# Designing a nanobody against maize profilin-8

Target, profilin-8 from Zea mays: SWQAYVDEHLMCEIEGHHLTSAAIVGHDGAAWAQSTAFPEFKTEDMANIMKDFDEPGHLAPTGLFLGPTKYMVIQGEPGAVIRGKKGSGGITVKKTGQALVVGIYDEPMTPGQCNMVVERLGDYLLKQGL

Starting nanobody, numbered sequentially along its chain: EVQLVESGGGLVQPGRSLTLSCAASGFNSIMQPMGWYRQAPGKQRELVAAILLALTDYADSVKGRFTISRDNAKNSIYLQMNSLRPEDTALYYCAAENPSGSTSYWGQGTQVTVSS

Structure prediction before any mutation:
Amino acid sequence: SWQAYVDEHLMCEIEGHHLTSAAIVGHDGAAWAQSTAFPEFKTEDMANIMKDFDEPGHLAPTGLFLGPTKYMVIQGEPGAVIRGKKGSGGITVKKTGQALVVGIYDEPMTPGQCNMVVERLGDYLLKQGL
Amino acid sequence: EVQLVESGGGLVQPGRSLTLSCAASGFNSIMQPMGWYRQAPGKQRELVAAILLALTDYADSVKGRFTISRDNAKNSIYLQMNSLRPEDTALYYCAAENPSGSTSYWGQGTQVTVSS
């Protein structure tokens, strides 16, 4: 199941730490799987994220929202990765051909560790044709 | 229309092998979790094996004896059943889910009977 991918490949231990929460979401905004603590989000939240992938910079002036939660958009990889910050934590969103791989972290996990685990799964899915 | 068509069932003696096949049509199976379930008379349907990309999972009762595999070119999955036992006797179903798991698709089933 896609839940097994979230549980085993996103919520796994990375250098002694874990993501706070994670999800795999279709480009249409439908969740394929998510960890228990993943924030509520609306279909429009994912539509806005997809629009930024299509037109890099779309989210920069307003921020990345997951329901009531706002992340300040920071340097990502246009068309491929969106990264955001909130307080001591943040978010990484990796786009694949069919899905968005999303990881949310807080201290003591670093932004780099979050990026590594999220992008590793995203790259794997891309290699599989997803 | 999504269709799942199982084949390969039959009557076999204990200790022998069978390979079940499931051909999928009406969707691309690569992003769909797929698997084999079985239901013996008077019992609830139970998961036998599941596959999604490289990730596989097996019921404890079949680990080491059964192997699930996928052929993406044929849009098909297989169940290699070795060292069959009388308790493996059941109607075997192929199943698939949409990625969110909100919709499940089922085949009609193929009977496997293991007896002397």
């Amino acid at each position: 199941s896609w839940q097994a991918y979230v549980d085993e490949h996103l919520m796994c231990e990375i250098e002694g730490h874990h993501l706070t929460s994670a999800a795999i979401v279709g480009h249409d905004g439908a969740a394929w799987a998510q960890s228990t603590a993943f924030p509520e989000f609306k279909t429009e939240d994912m539509a806005n994220i997809m629009k930024d992938f299509d037109e890099p910079g779309h989210l920069a002036p307003t921020g990345l929202f997951l329901g009531p939660t706002k992340y300040m958009v920071i340097q990502g990889e246009p068309g491929a990765v969106i990264r955001g910050k909130k307080g001591s934590g943040g978010i990484t969103v990796k786009k694949t051909g069919q899905a968005l791989v999303v990881g949310i972290y807080d201290e003591p996990m670093t932004p780099g560790q979050c990026n590594m685990v999220v992008e590793r799964l995203g790259d794997y899915l891309l290699k599989q044709g997803l | 229309e999504v269709q799942l068509v199982e084949s390969g069932g039959g009557l076999v003696q204990p200790g022998r092998s069978l390979t079940l096949s499931c051909a999928a049509s009406g969707f691309n199976s690569i992003m769909q979790p797929m698997g084999w379930y079985r239901q013996a008379p008077g019992k609830q349907r139970e998961l036998v094996a599941a596959i999604l990309l490289a990730l596989t999972d097996y019921a404890d009762s079949v680990k080491g004896r059964f192997t699930i595999s996928r052929d993406n070119a044929k849009n098909s999955i297989y169940l290699q059943m070795n060292s069959l036992r009388p308790e493996d006797t059941a109607l075997y179903y192929c199943a698939a889910e949409n990625p969110s798991g909100s919709t499940s698709y089922w085949g009609q089933g193929t009977q496997v009977t293991v007896s002397s």

Every complex described here is a computed model, and every binding outcome is a prediction drawn from those models rather than a measurement.

## The CDR1 and CDR2 loops

Problem: What happens when the binder takes M31F in CDR1 and L53V in CDR2?

Solution: The pair is computed to be unfavorable against the starting design, which remains the running best. There, binder Met31 rests against target Trp32, Gln98 and Leu130 and makes a backbone hydrogen bond to Trp2. Binder Leu53 meets target Trp2, Tyr5, Gln128 and Leu130. The variant cannot be placed reliably on the target, so its contacts are unknown.

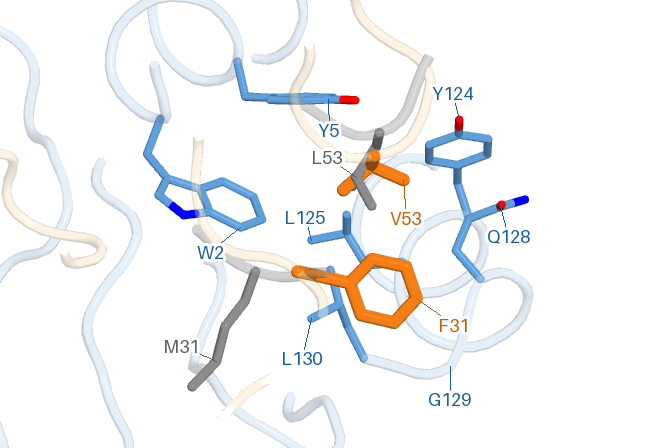
M31F and L53V near target Trp2, Tyr5, Gln128 and Leu130, with old side chains in gray, new ones in orange and target residues in blue. In every panel, a dashed line is a polar contact in that particular model; some don't hold up in repeat predictions, and the text doesn't count them.

Problem: How does A54I in CDR2 fare?

Solution: It is computed to be unfavorable and is dropped. Binder Ala54 makes backbone hydrogen bonds to target Tyr5 and Tyr124, and Ile54 keeps only the first. Binder Leu53 also loses target Trp2 and Leu130, although binder Ile30 gains target Gln128. The branched side chain may nudge CDR2 out of its seat.

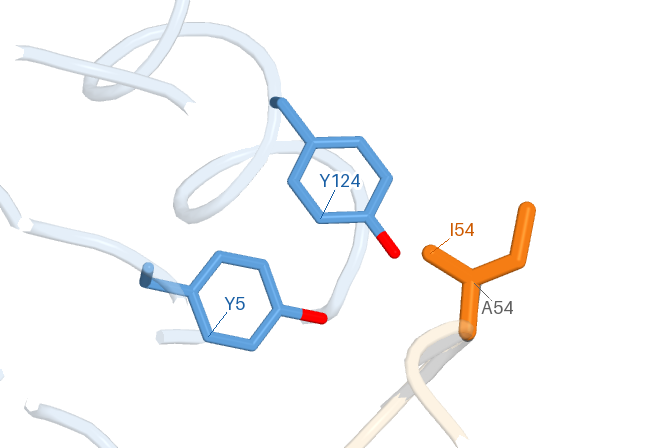
A54I beside target Tyr5 and Tyr124.

Problem: What comes of combining I30L, M31F, L53Y and P99M across all three CDRs?

Solution: This variant is computed to be strongly unfavorable, and the starting design stands. In that design, binder Ile30 only grazes target Gln128 and Leu130, while binder Pro99 leans on target Trp32. These change along with Met31 and Leu53, and no trustworthy bound arrangement emerges. Added bulk may be the cause, but no single edit can be blamed.

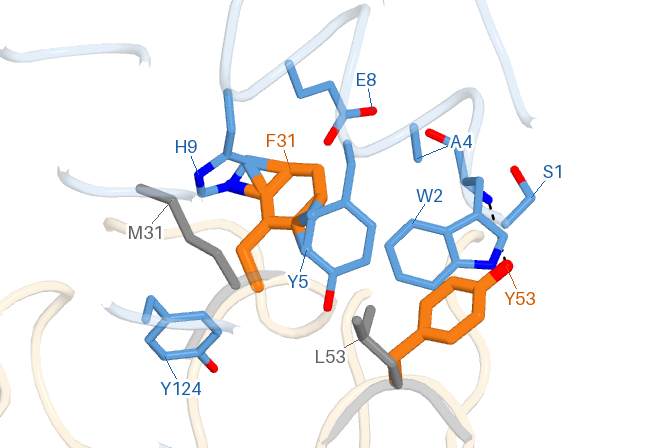
M31F and L53Y, with the old binder laid onto the new pose, near target Trp2, Tyr5, His9 and Tyr124.

Problem: What does L52V do in CDR2?

Solution: The edit is computed to be unfavorable and is left behind. Binder Leu52 lies against target Ser1, Trp2 and Tyr5, with a backbone hydrogen bond to Tyr5. Val52 loses both links to Tyr5. Binder Pro33 also parts from target Ser1 and binder Leu53 from target Gln128, while binder Ala54 loses its bond to target Tyr124. Leucine's extra reach seems to help position the surrounding residues.

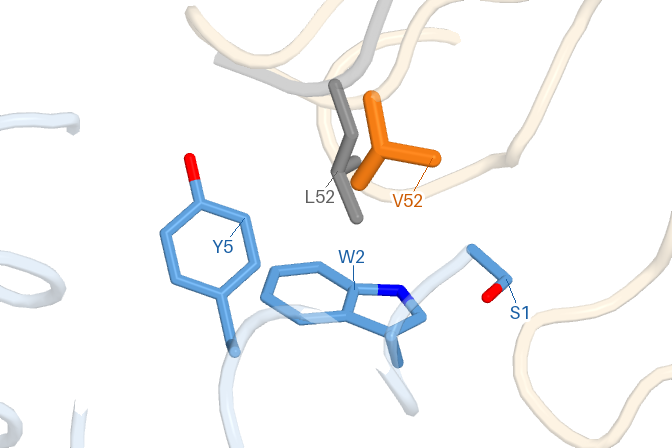
L52V beside target Ser1, Trp2 and Tyr5.

## Binder position 31 and the neighboring loops

Problem: How does M31G fare alongside the CDR3 edits S100T, S102E and T103I?

Solution: The set is computed to be roughly neutral, so the running best is unchanged. Binder Gly31 keeps the backbone bond to target Trp2 but gives up methionine's packing. Binder Thr100 settles against target Trp32, which Ser100 only brushes, and binder positions 102 and 103 make no lasting contact either way. Binder Pro33 loses target Ser1, and binder Ala54 its bond to target Tyr124. Gains and losses may cancel.

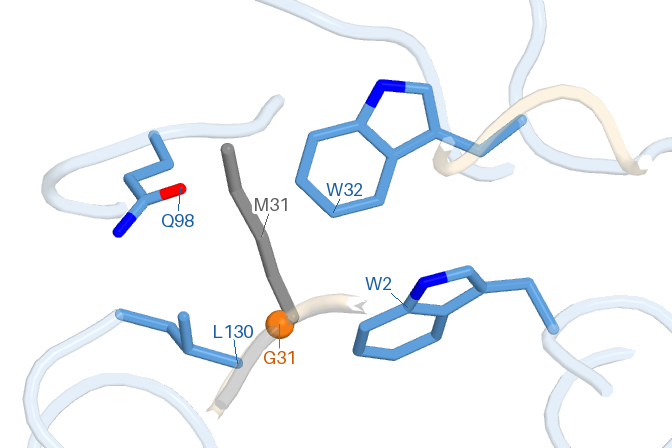
M31G near target Trp2, Trp32, Gln98 and Leu130.

Problem: What is the effect of M31F alone?

Solution: It is computed to be slightly unfavorable and is not kept. Binder Phe31 preserves the backbone bond to target Trp2 and still touches Gln98 and Leu130, but misses Trp32. Binder Leu55 picks up target His9. A rigid ring may suit this spot a little less than flexible methionine.

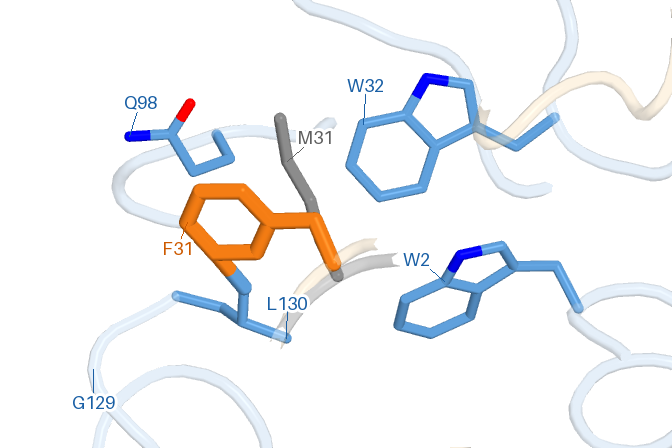
M31F near target Trp2, Trp32, Gln98 and Leu130.

Problem: What follows from pairing M31Y with A54W?

Solution: The pairing is computed to be strongly unfavorable and is discarded. The model finds no dependable placement, so it cannot show what becomes of binder Met31's packing or binder Ala54's bonds to target Tyr5 and Tyr124. Two large rings could crowd places where the binder's backbone comes close to the target.

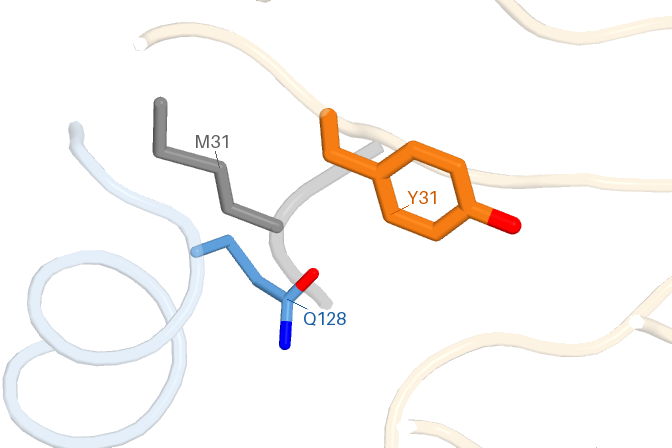
M31Y near target Gln128, with the old binder laid onto the new pose.

Problem: What is the effect of M31G alone?

Solution: This edit is computed to be favorable, and the variant becomes the running best. Binder Gly31 retains the backbone bond to target Trp2 while shedding contact with Trp32, Gln98 and Leu130. Those losses do not explain the gain, though glycine's flexibility may ease strain in the loop. The earlier neutral result suggests that the accompanying CDR3 edits together offset this benefit.

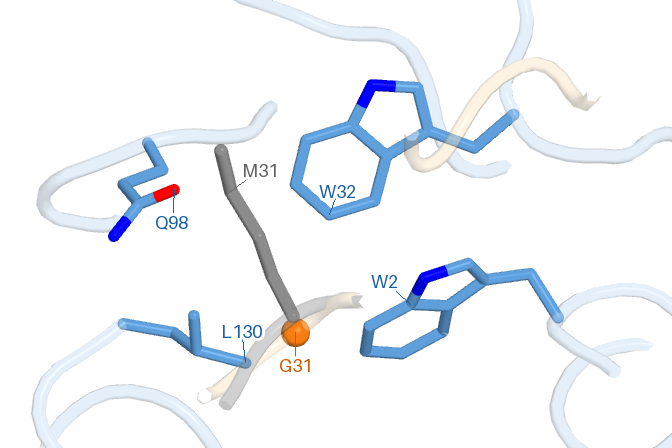
M31G beside target Trp2, Trp32, Gln98 and Leu130.

## CDR2 and the target's helices

Problem: How does the Gly31 design respond to L52I and L53W?

Solution: Together they are computed to be strongly unfavorable, and both leucines stay. Between them, these binder leucines cover target Ser1, Trp2, Tyr5, Gln128 and Leu130, whereas the variant has no convincing docked position. Branching nearer the backbone at 52, a much larger ring at 53, or both may spoil that fit.

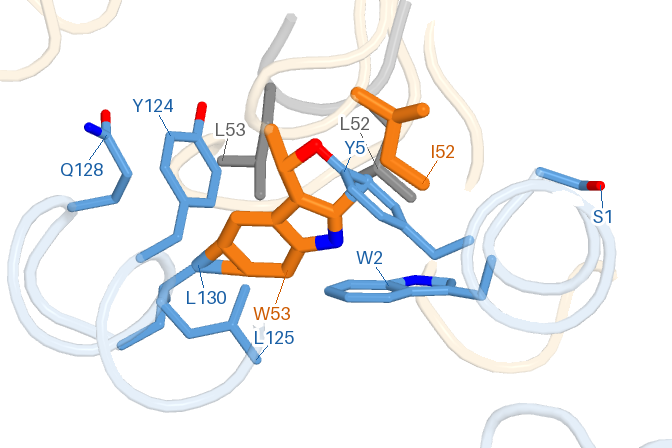
L52I and L53W near target Ser1, Trp2, Tyr5, Gln128 and Leu130.

Problem: What do A54E in CDR2 and S100T in CDR3 do together?

Solution: The variant is computed to be favorable, and both edits join the running best. Binder position 54 trades alanine's backbone bond to target Tyr5 for a hydrogen bond and packing between glutamate and target Tyr124. Binder Thr100, like the serine it replaces, only skims target Ala30, Ala31 and Trp32. A carboxylate is a good partner for a tyrosine hydroxyl, which offers a plausible explanation, but neither edit is tested alone.

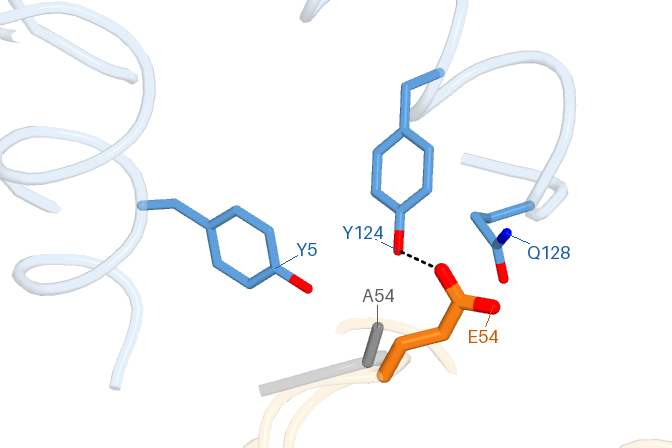
A54E near target Tyr5, Tyr124 and Gln128.

## The target's N-terminus and the rim of the interface

Problem: What results from P33Q in CDR1, D57E in CDR2, and E97L and S102R in CDR3?

Solution: The combination is computed to be slightly favorable, and all four edits carry forward. Where binder Pro33 touches target Trp2, Gln33 rests on target Ser1 and hydrogen bonds to its backbone. Binder Glu57 also bonds to that backbone, whereas the shorter Asp57 has no stable contact. Binder positions 97 and 102 remain unengaged. Longer polar side chains may help by reaching the chain's end, though each edit's share is unknown.

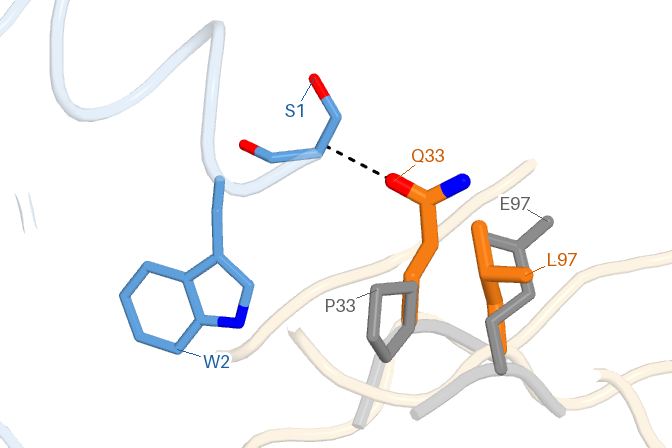
P33Q and E97L, shown with target Ser1 and Trp2.

Problem: How do Q32Y and Q33E in CDR1 fare with R102E and T103I in CDR3?

Solution: They are computed to make little difference and are not adopted. Binder Glu33 keeps Gln33's bond to the backbone of target Ser1 but loses the packing. Binder Glu57 loses its own bond there, and binder Leu55 leaves target Ala4. Binder positions 32, 102 and 103 have no persistent contact before or after, so the contacts do not reveal what offsets these losses.

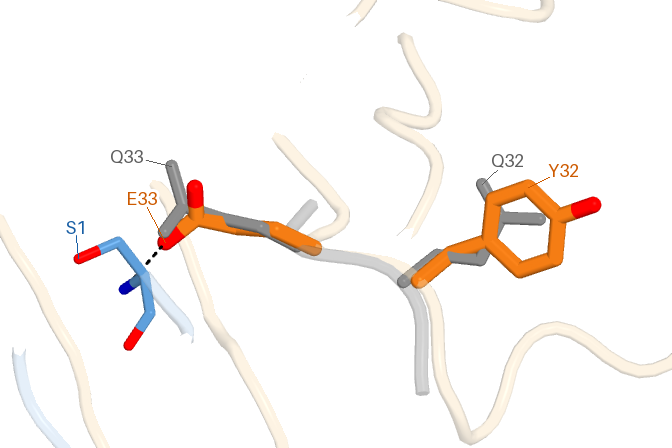
Q32Y and Q33E, shown with target Ser1.

Problem: What does S104V do in CDR3?

Solution: It is computed to be unfavorable, so Ser104 stays. Neither side chain holds a contact with the target, yet CDR1 loosens. Binder Ile30 leaves target Leu130, and binder Gly31 and Gln33 lose their hydrogen bonds to target Trp2 and Ser1, respectively. Meanwhile, binder Glu57 gains a bond to target Ser1 and packing with Ser1 and Ala4. The edit may indirectly shift how the loops sit.

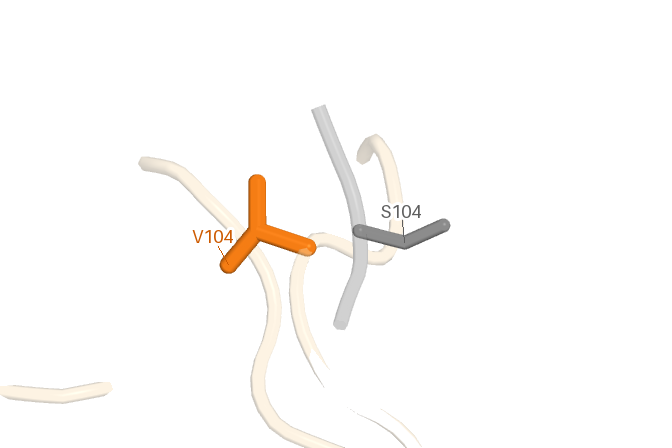
S104V, with no target residue near enough to be drawn.

Problem: What does Q32Y do by itself in CDR1?

Solution: Alone, it is computed to be favorable and enters the running best. Neither Gln32 nor Tyr32 of the binder engages the target consistently, and binder Glu57 loses its bond to the backbone of target Ser1. The contacts leave this gain unexplained, although the ring might support the loop's shape.

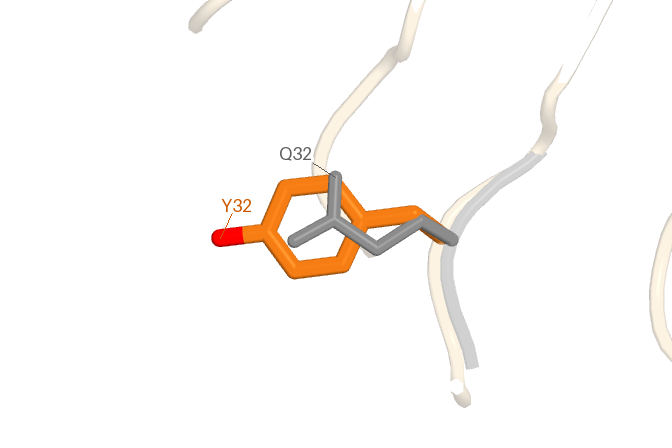
Q32Y, with no target residue near enough to be drawn.

## The whole interface

The overall best design carries M31G, Q32Y, P33Q, A54E, D57E, E97L, S100T and S102R. It is computed to be far more favorable than the start, and its interface is modeled with confidence.

Final nanobody: EVQLVESGGGLVQPGRSLTLSCAASGFNSIGYQMGWYRQAPGKQRELVAAILLELTEYADSVKGRFTISRDNAKNSIYLQMNSLRPEDTALYYCAALNPTGRTSYWGQGTQVTVSS

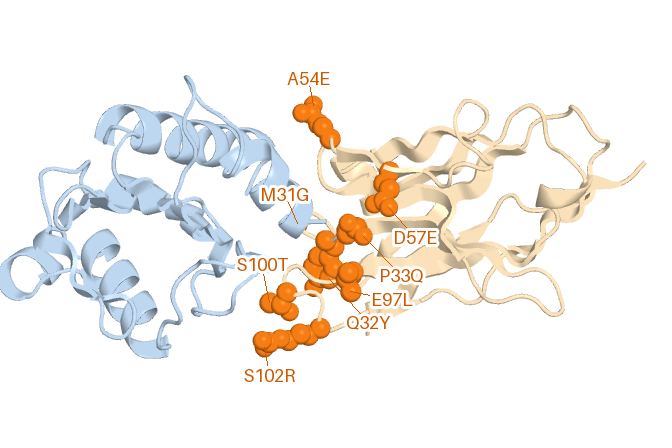
The final complex, with the target in pale blue, the binder in pale orange and side chains that differ from the start as orange spheres.

The predictions favor a binder that covers target Trp2 and Tyr5 with medium-sized aliphatic side chains. Binder Leu52 and Leu53 form that core, with Leu55 also on target Tyr5. Binder Ile30 and Pro99 add nonpolar contacts with target Leu130 and Trp32, respectively.

Around the core, they favor glycine at binder position 31, keeping its backbone bond to target Trp2, and tyrosine at 32 despite its lack of steady contact. Long polar side chains appear to suit the edges, with binder Gln33 at target Ser1 and binder Glu54 at target Tyr124, though each arrives with other edits.

They disfavor the beta-branched edits L52V, A54I and S104V and, mildly, phenylalanine at binder position 31. Combinations that put large aromatic rings at binder position 53 or 54 are predicted to fare worst.